Mutating a nanobody against a receptor binding protein

A tyrosine in a loop of the target, a receptor binding protein, is the meeting point of this site. Side chains from both CDR1 and CDR3 of the starting nanobody gather around it, and CDR3 also runs along a nearby target strand.

The target sequence, which may be a single domain of the protein: MRKNGWAFLELSWKSSASGSWESGNIGTIPVGYRPARNLRFQPIVQNAINHKWVKVDADGTLSYSNAGGAQDNSAFALYASWPLP

The starting nanobody (VHH), 120 residues long: QVQLQESGGGLVQPGGSLRLSCAASGSIDSNTNFGWYRQDPGKGRELVALIEPGGGTNYAGSVKGRFTISRDNAKNTVYLEMSSLKPEDTAVYYCNARYVDRGRFSVGFWGQGTQVTVSS

Predicted complex (target, then binder):
């Protein structure tokens, strides 16, 4: 049985998107650290009522999205992990 | 897929020497930092040594002058030369690879560890 390692992400980002359902690109996770499938995480957001998602995609895209309701360009942070394929 | 494989641990007498190796397999970004950490049972993992892509190094105070980290980019391998070993150096030693995107995020992963035991 093969054992796979785990990737650990540390992220701190200030949103440039301030509207409901808007999104922004953070960067690209290099090959070798990427998940096998698209993942979604809930970060800690500076303004607690501003719900956001962090997206870590299998192609390496690292981005975030605002949820609905009132939003601003709040900072957010995430610690996350996933198994390497 | 990227994996880290440590080797070179073992049992050694006080004052002895060991060389740990950490071979990275698969594609790994050239801007990756490598490090050695160690962990006693029931305690947290502590930094031993770091090496940056450009060759800069940093050491824990308890190992300065006794341990040397180096990397061979052609082999994707990181080494820890340990000399003047003491019983206090007994631990599981873990290799770590970490990609840092300046001021945005970092992502890293760990090897499985290799045991170093220093006893008379």
């Amino acid at each position: 049985m093969r054992k796979n390692g785990w990737a650990f992400l540390e992220l701190s980002w200030k949103s440039s998107a301030s509207g409901s359902w808007e999104s922004g690109n953070i960067g690209t996770i290099p090959v070798g650290y990427r998940p096998a499938r698209n993942l979604r995480f809930q970060p800690i957001v500076q303004n607690a009522i501003n719900h956001k998602w962090v997206k870590v995609d299998a192609d390496g895209t690292l981005s975030y999205s605002n949820a609905g309701g009132a939003q601003d360009n709040s900072a957010f942070a995430l610690y996350a992990s996933w198994p390497l394929p | 897929q990227v994996q880290l494989q440590e080797s070179g641990g073992g049992l050694v007498q006080p004052g002895g020497s060991l060389r740990l190796s950490c071979a990275a397999s698969g594609s790994i970004d050239s801007n990756t930092n490598f490090g050695w950490y160690r962990q006693d049972p029931g305690k947290g993992r502590e930094l031993v040594a770091l090496i940056e892509p450009g060759g800069g190094t940093n050491y824990a105070g308890s190992v300065k002058g006794r341990f040397t980290i180096s990397r061979d980019n052609a082999k994707n391998t990181v080494y820890l030369e340990m000399s003047s070993l003491k019983p206090e150096d007994t631990a599981v030693y873990y290799c770590n690879a970490r990609y840092v995107d300046r001021g945005r995020f970092s992502v890293g992963f760990w090897g499985q560890g290799t045991q170093v035991t220093v006893s008379s």

Every structure and every verdict on binding here comes from computation, and none from experiment. Residues are numbered sequentially along each chain, without an antibody numbering scheme.

The tyrosine is target Y33. It forms a hydrogen bond with binder T32 and touches binder Y99, V107 and F109. Binder S106 and G108 pair backbone to backbone with target E10 and F8, binder R98 forms a salt bridge with that same glutamate, and binder F105 lies in a hydrophobic patch. This starting design is the first running best.

The first design carries G108R in CDR3, and it is about level with the start by the score. The arginine keeps the backbone hydrogen bond to target F8 and adds a salt bridge to target E10. Elsewhere, binder S27 gains contact with target V31, while binder V107 loses target W82. These changes may cancel, or another positive charge may add little where E10 already has a partner. The mutation is not kept.

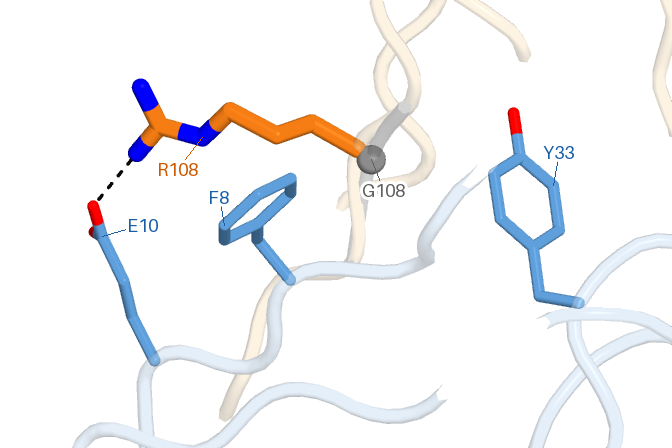
G108R beside target F8, E10 and Y33, with the old side chain in gray, the new one in orange and target residues in blue. These views use one predicted model apiece and draw its polar contacts as dashes; the text counts only contacts that most of the models share.

R104G, also in CDR3, is strongly disfavored by the calculation. The arginine lies against target W13, and with glycine in its place the nanobody has no reliable predicted placement. Glycine removes the long side chain that covers the indole ring and also loosens the backbone, either of which could explain the loss. The start remains the running best.

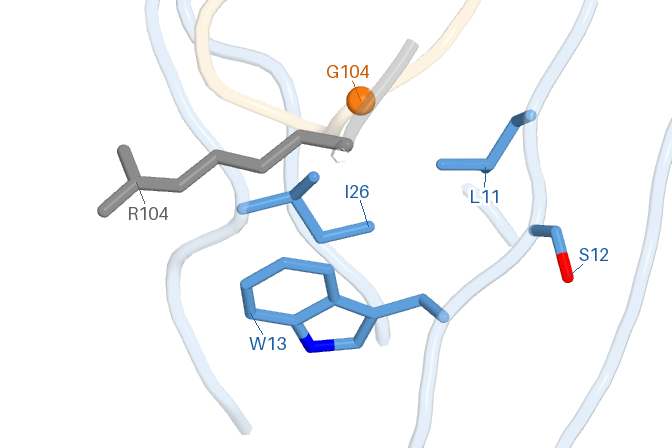
R104G laid onto the earlier design's pose, near target L11, S12, W13 and I26.

The CDR3 mutation F105W outperforms the start in silico. Phenylalanine touches target L9, L11, G27, I29 and L62. Tryptophan gives up L9 in this model, holds the others and extends to target I26 and T28. The larger ring system probably covers this mostly nonpolar patch more completely. This design becomes the running best, and W105 is carried forward.

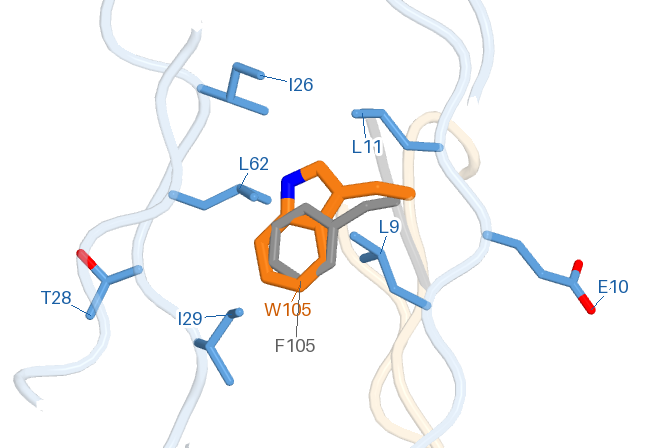
F105W among target L9, L11, I26, T28, I29 and L62.

Pairing D29G in CDR1 with F109L in CDR3 is predicted to destabilize the complex severely. In the running best, binder D29 rests on target P30, and binder F109 touches target Y33 and L84. The variant cannot be placed with confidence, so there are no new contacts to examine. A more flexible CDR1 or a poorly fitting leucine could be responsible, and the two cannot be separated. Both are dropped.

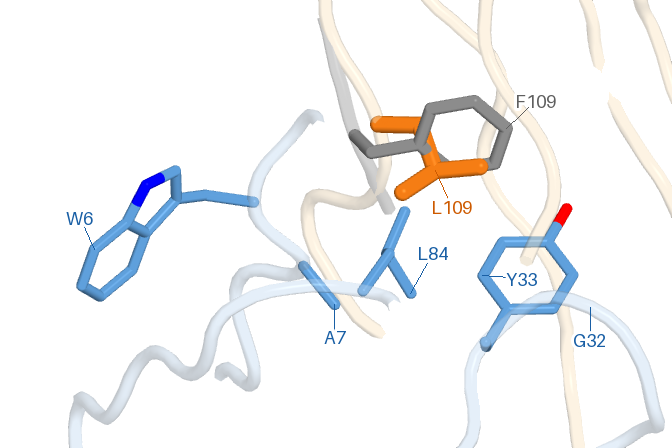
F109L laid onto the earlier design's pose, with target A7, G32, Y33 and L84.

The next design combines S27M in CDR1 with Y99T and V107I in CDR3, and it is far inferior by the score. Beforehand, binder S27 only grazes target V31 and G32, binder Y99 lies against target P30 and Y33, and binder V107 meets target Y33 and W82. Afterward, the model finds no dependable arrangement. Trading a broad aromatic ring for a short threonine is a plausible cause, though the added bulk at the other positions may also matter. The running best is unchanged.

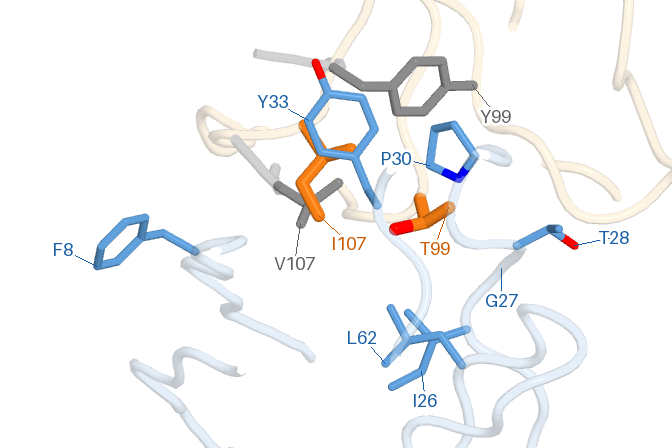
V107I and Y99T, shown with target F8, P30, Y33 and L62.

With Y99I and F109Y, both in CDR3, the nanobody underperforms in silico by a wide margin. Isoleucine still touches target P30 and Y33. The new tyrosine keeps target L84 but leaves Y33 for target G5 and W6. The whole pose shifts, taking binder D29 off target P30 and breaking the hydrogen bond from binder T32 to target Y33. The added hydroxyl may fit poorly where phenylalanine sat, but neither mutation is isolated, and neither is kept.

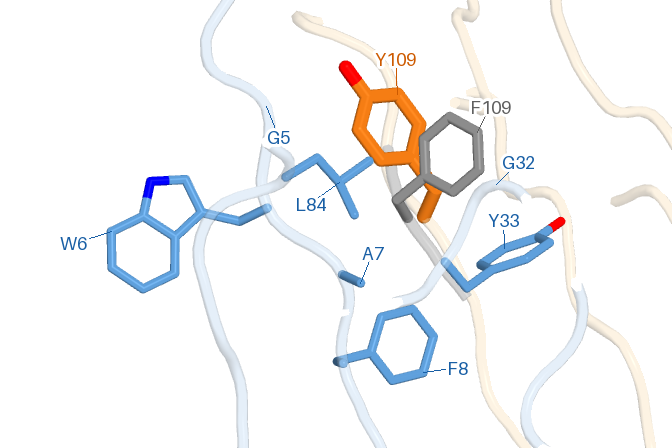
F109Y with target G5, W6, Y33 and L84.

S106G, a single mutation in CDR3, is heavily disfavored by the calculation. Serine pairs with target E10 through the backbone, a bond that glycine could in principle also make, yet the variant has no trustworthy pose. The contacts alone do not explain this. One inference is that glycine makes this stretch less inclined to hold the extended shape that strand pairing needs. Serine stays.

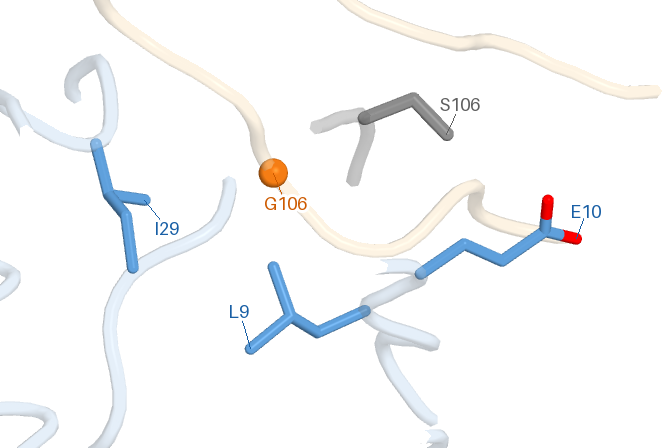
S106G laid onto the earlier design's pose, next to target L9, E10 and I29.

N58D in CDR2, together with R104K and G108F in CDR3, is predicted to stabilize the complex. Binder position 58 has no consistent contact with the target in either form. Lysine does what arginine does in the running best, lying on target W13 and making a backbone hydrogen bond with target S12. Phenylalanine keeps the backbone bond to target F8 and adds packing against F8 and E10, while binder V107 gains target I29. The new ring is the most visible change, although this design cannot assign it the credit. All three mutations join W105 in the running best.

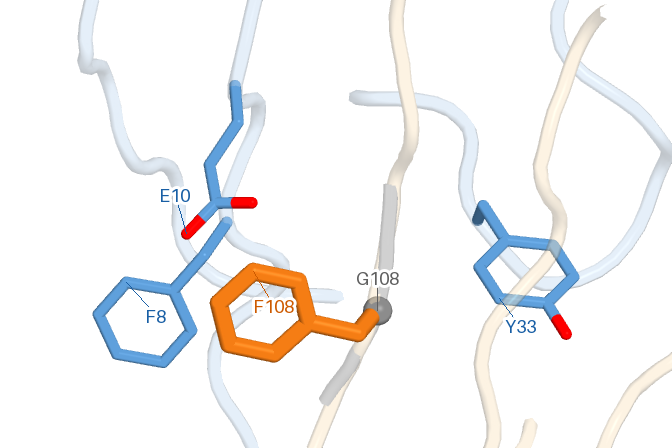
G108F beside target F8, E10 and Y33.

The reversions K104R and W105F give a design that is inferior by the score. Arginine still covers target W13, but the backbone bond to target S12 is missing. Phenylalanine holds target L9, L11, I29 and L62 and loses I26, G27 and T28. Since arginine makes the S12 bond in the earlier design with W105, the smaller ring is the likelier cause. Neither reversion is adopted.

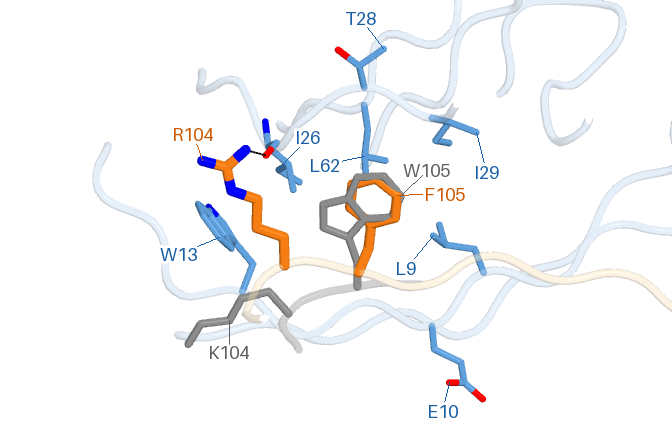
W105F and K104R with target L9, W13, I26, T28, I29 and L62.

Combining W105F with F108H is predicted to destabilize the complex. Binder position 105 again loses target I26, G27 and T28. Histidine keeps the backbone bond and the packing with target F8, but no longer touches target E10. Binder T32 also loses its bond to target Y33, and binder V107 parts from target I29. Both rings shrink, so reduced coverage is a reasonable reading, with the share of each unknown. The running best stands.

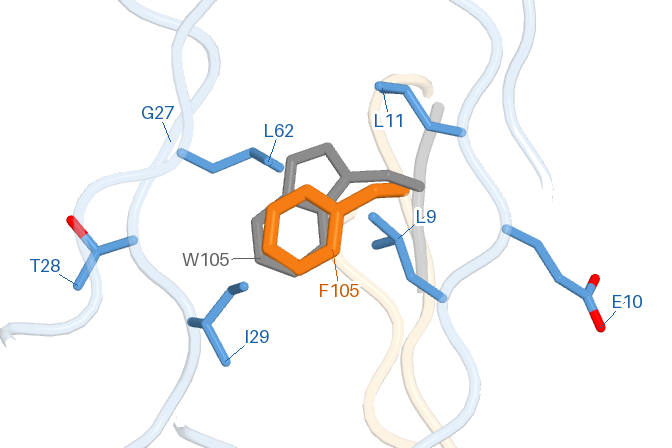
W105F near target L9, L11, G27, T28, I29 and L62.

V107I on its own underperforms the running best in silico. Valine sits among target L9, I29, Y33 and W82. Isoleucine keeps the aromatic pair but exchanges L9 and I29 for target A7. Binder V2 and S27 gain contacts along the target loop from V31 to Y33, while binder T32 and Y99 lose target Y33 and binder W105 loses target I26. So much rearrangement from one added carbon suggests that valine already fills the available space, and it is retained.

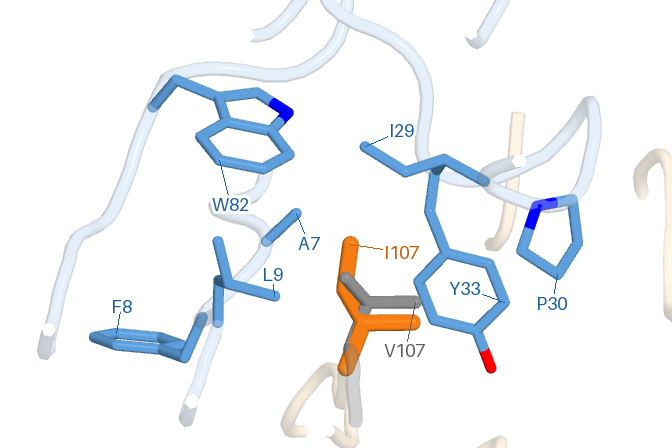
V107I among target A7, L9, I29, Y33 and W82.

For I28V in CDR1 with F109M in CDR3, the calculation shows no clear preference. Binder I28 touches target Y33 in the running best, whereas the shorter valine makes no lasting contact, and the bond from binder T32 to Y33 also goes. Methionine reaches target Y33 and L84 just as phenylalanine does, which suggests that binder position 109 can do without an aromatic ring. Neither mutation is carried forward.

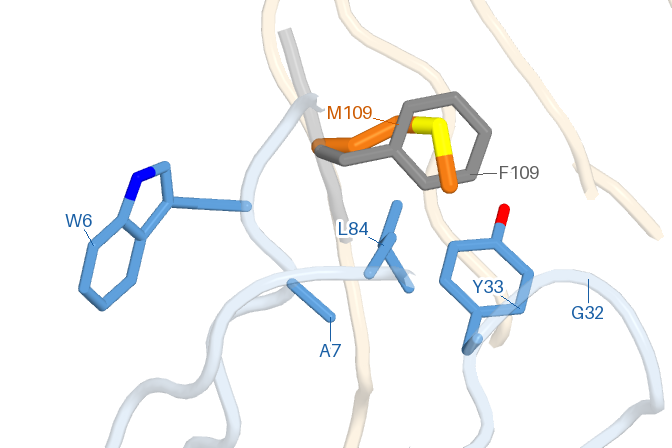
F109M with target A7, G32, Y33 and L84.

A design with D101Y and F109V, both in CDR3, is superior by the score. Aspartate has no regular partner on the target, while tyrosine lies against target W13. Valine keeps target Y33 and trades L84 for target A7. The binder's N-terminus also gains contacts: Q1 touches target L84, and V2 touches target Y33 and makes a backbone hydrogen bond with target G32. The bond from binder T32 to Y33 is lost. The gain may come from aromatic packing on W13, from room that the smaller valine leaves for the N-terminus, or from both. Both mutations enter the running best.

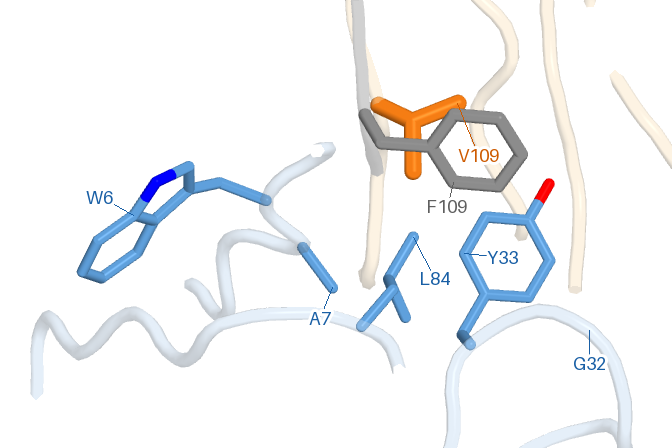
F109V with target A7, G32, Y33 and L84.

The calculation disfavors F108I. Isoleucine preserves the backbone bond to target F8 but loses the packing that phenylalanine makes against target F8 and E10. Although branched side chains generally suit strands, this one seems to lack the reach and flat face that the surface calls for. As a single mutation, it supports a contribution from the ring at binder position 108, and phenylalanine stays.

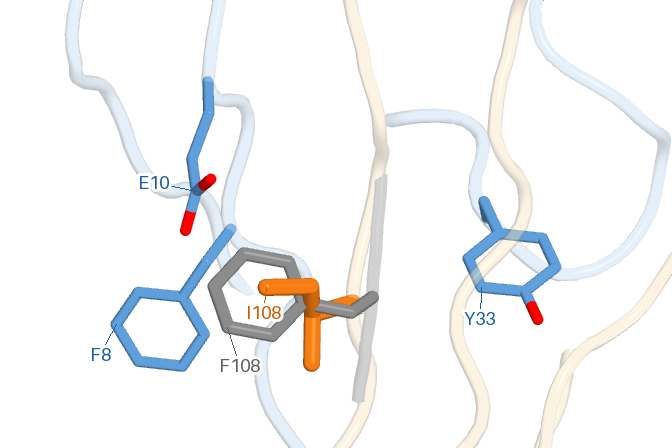
F108I beside target F8, E10 and Y33.

W105F, now made alone, is predicted to destabilize the complex. Phenylalanine retains target L9, L11 and L62 and picks up I26, but loses target W13, G27, T28 and I29. Binder Y101 also comes away from target W13, so the binder's tryptophan may help position a neighbor as well as cover its own patch. The result agrees with the earlier forward mutation, and tryptophan is kept.

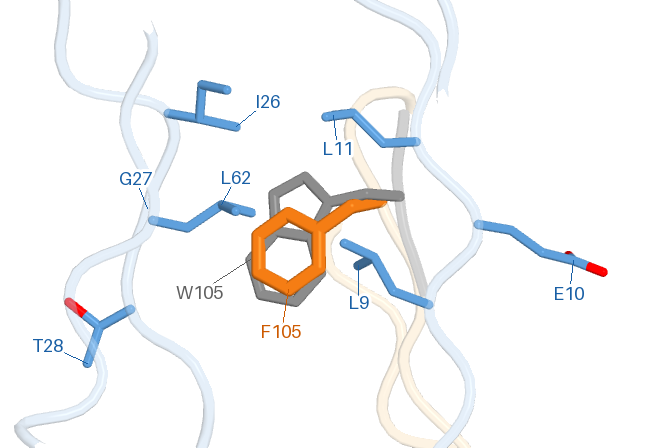
W105F among target L9, L11, I26, G27, T28 and L62.

R98I with V107F, both in CDR3, greatly underperforms in silico. In the running best, binder R98 forms the salt bridge with target E10, and binder V107 fits against target I29, Y33 and W82. No convincing pose emerges for the variant. Isoleucine cannot make the salt bridge, and phenylalanine probably crowds a space where even isoleucine is disfavored, but their separate effects are unknown. Both are discarded.

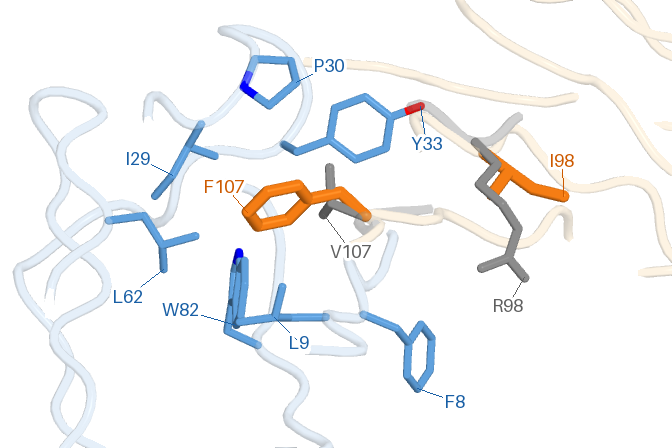
V107F and R98I, shown with target F8, L9, I29, Y33 and W82.

The best design overall carries N58D, D101Y, R104K, F105W, G108F and F109V. It is far superior to the start by the score, and its interface is predicted with confidence.

Its sequence: QVQLQESGGGLVQPGGSLRLSCAASGSIDSNTNFGWYRQDPGKGRELVALIEPGGGTDYAGSVKGRFTISRDNAKNTVYLEMSSLKPEDTAVYYCNARYVYRGKWSVFVWGQGTQVTVSS

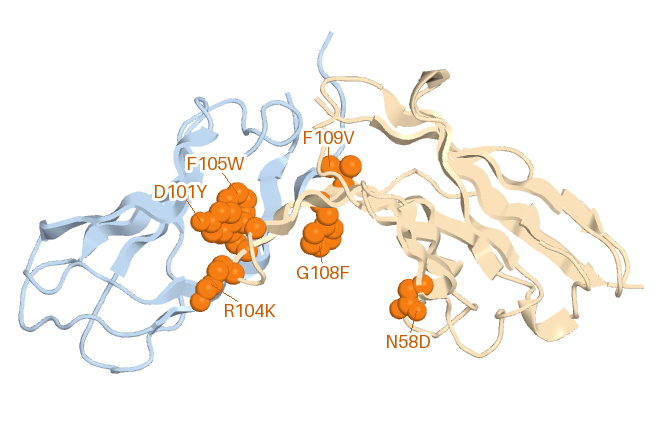
The whole final complex, with the target in pale blue, the binder in pale orange and the side chains that differ from the start as orange spheres.

Against this target, the predictions favor a CDR3 that pairs along the target strand, with the backbones of binder positions 104, 106 and 108 bonded to target S12, E10 and F8. On that frame they prefer tryptophan at 105 for the patch around target L11, I29 and L62, a compact valine at 107 against target Y33 and W82, and phenylalanine at 108 over target F8 and E10. Target W13 is best covered by a long lysine or arginine at 104, joined by tyrosine at 101. That tyrosine is favored in combination with valine at 109, a position where nonpolar phenylalanine and methionine also maintain contact with target Y33. The best design retains binder R98 for the salt bridge and Y99 against target P30 and Y33, while its N-terminus meets target G32, L84 and P85.

The predictions argue against glycine at binder positions 104 and 106, the smaller phenylalanine at 105, extra bulk at 107 and isoleucine at 108, and they show no benefit from a second salt bridge to target E10. Replacing binder D29, R98 or Y99, or placing leucine or tyrosine at 109, also calls for caution, although those mutations are only seen alongside others.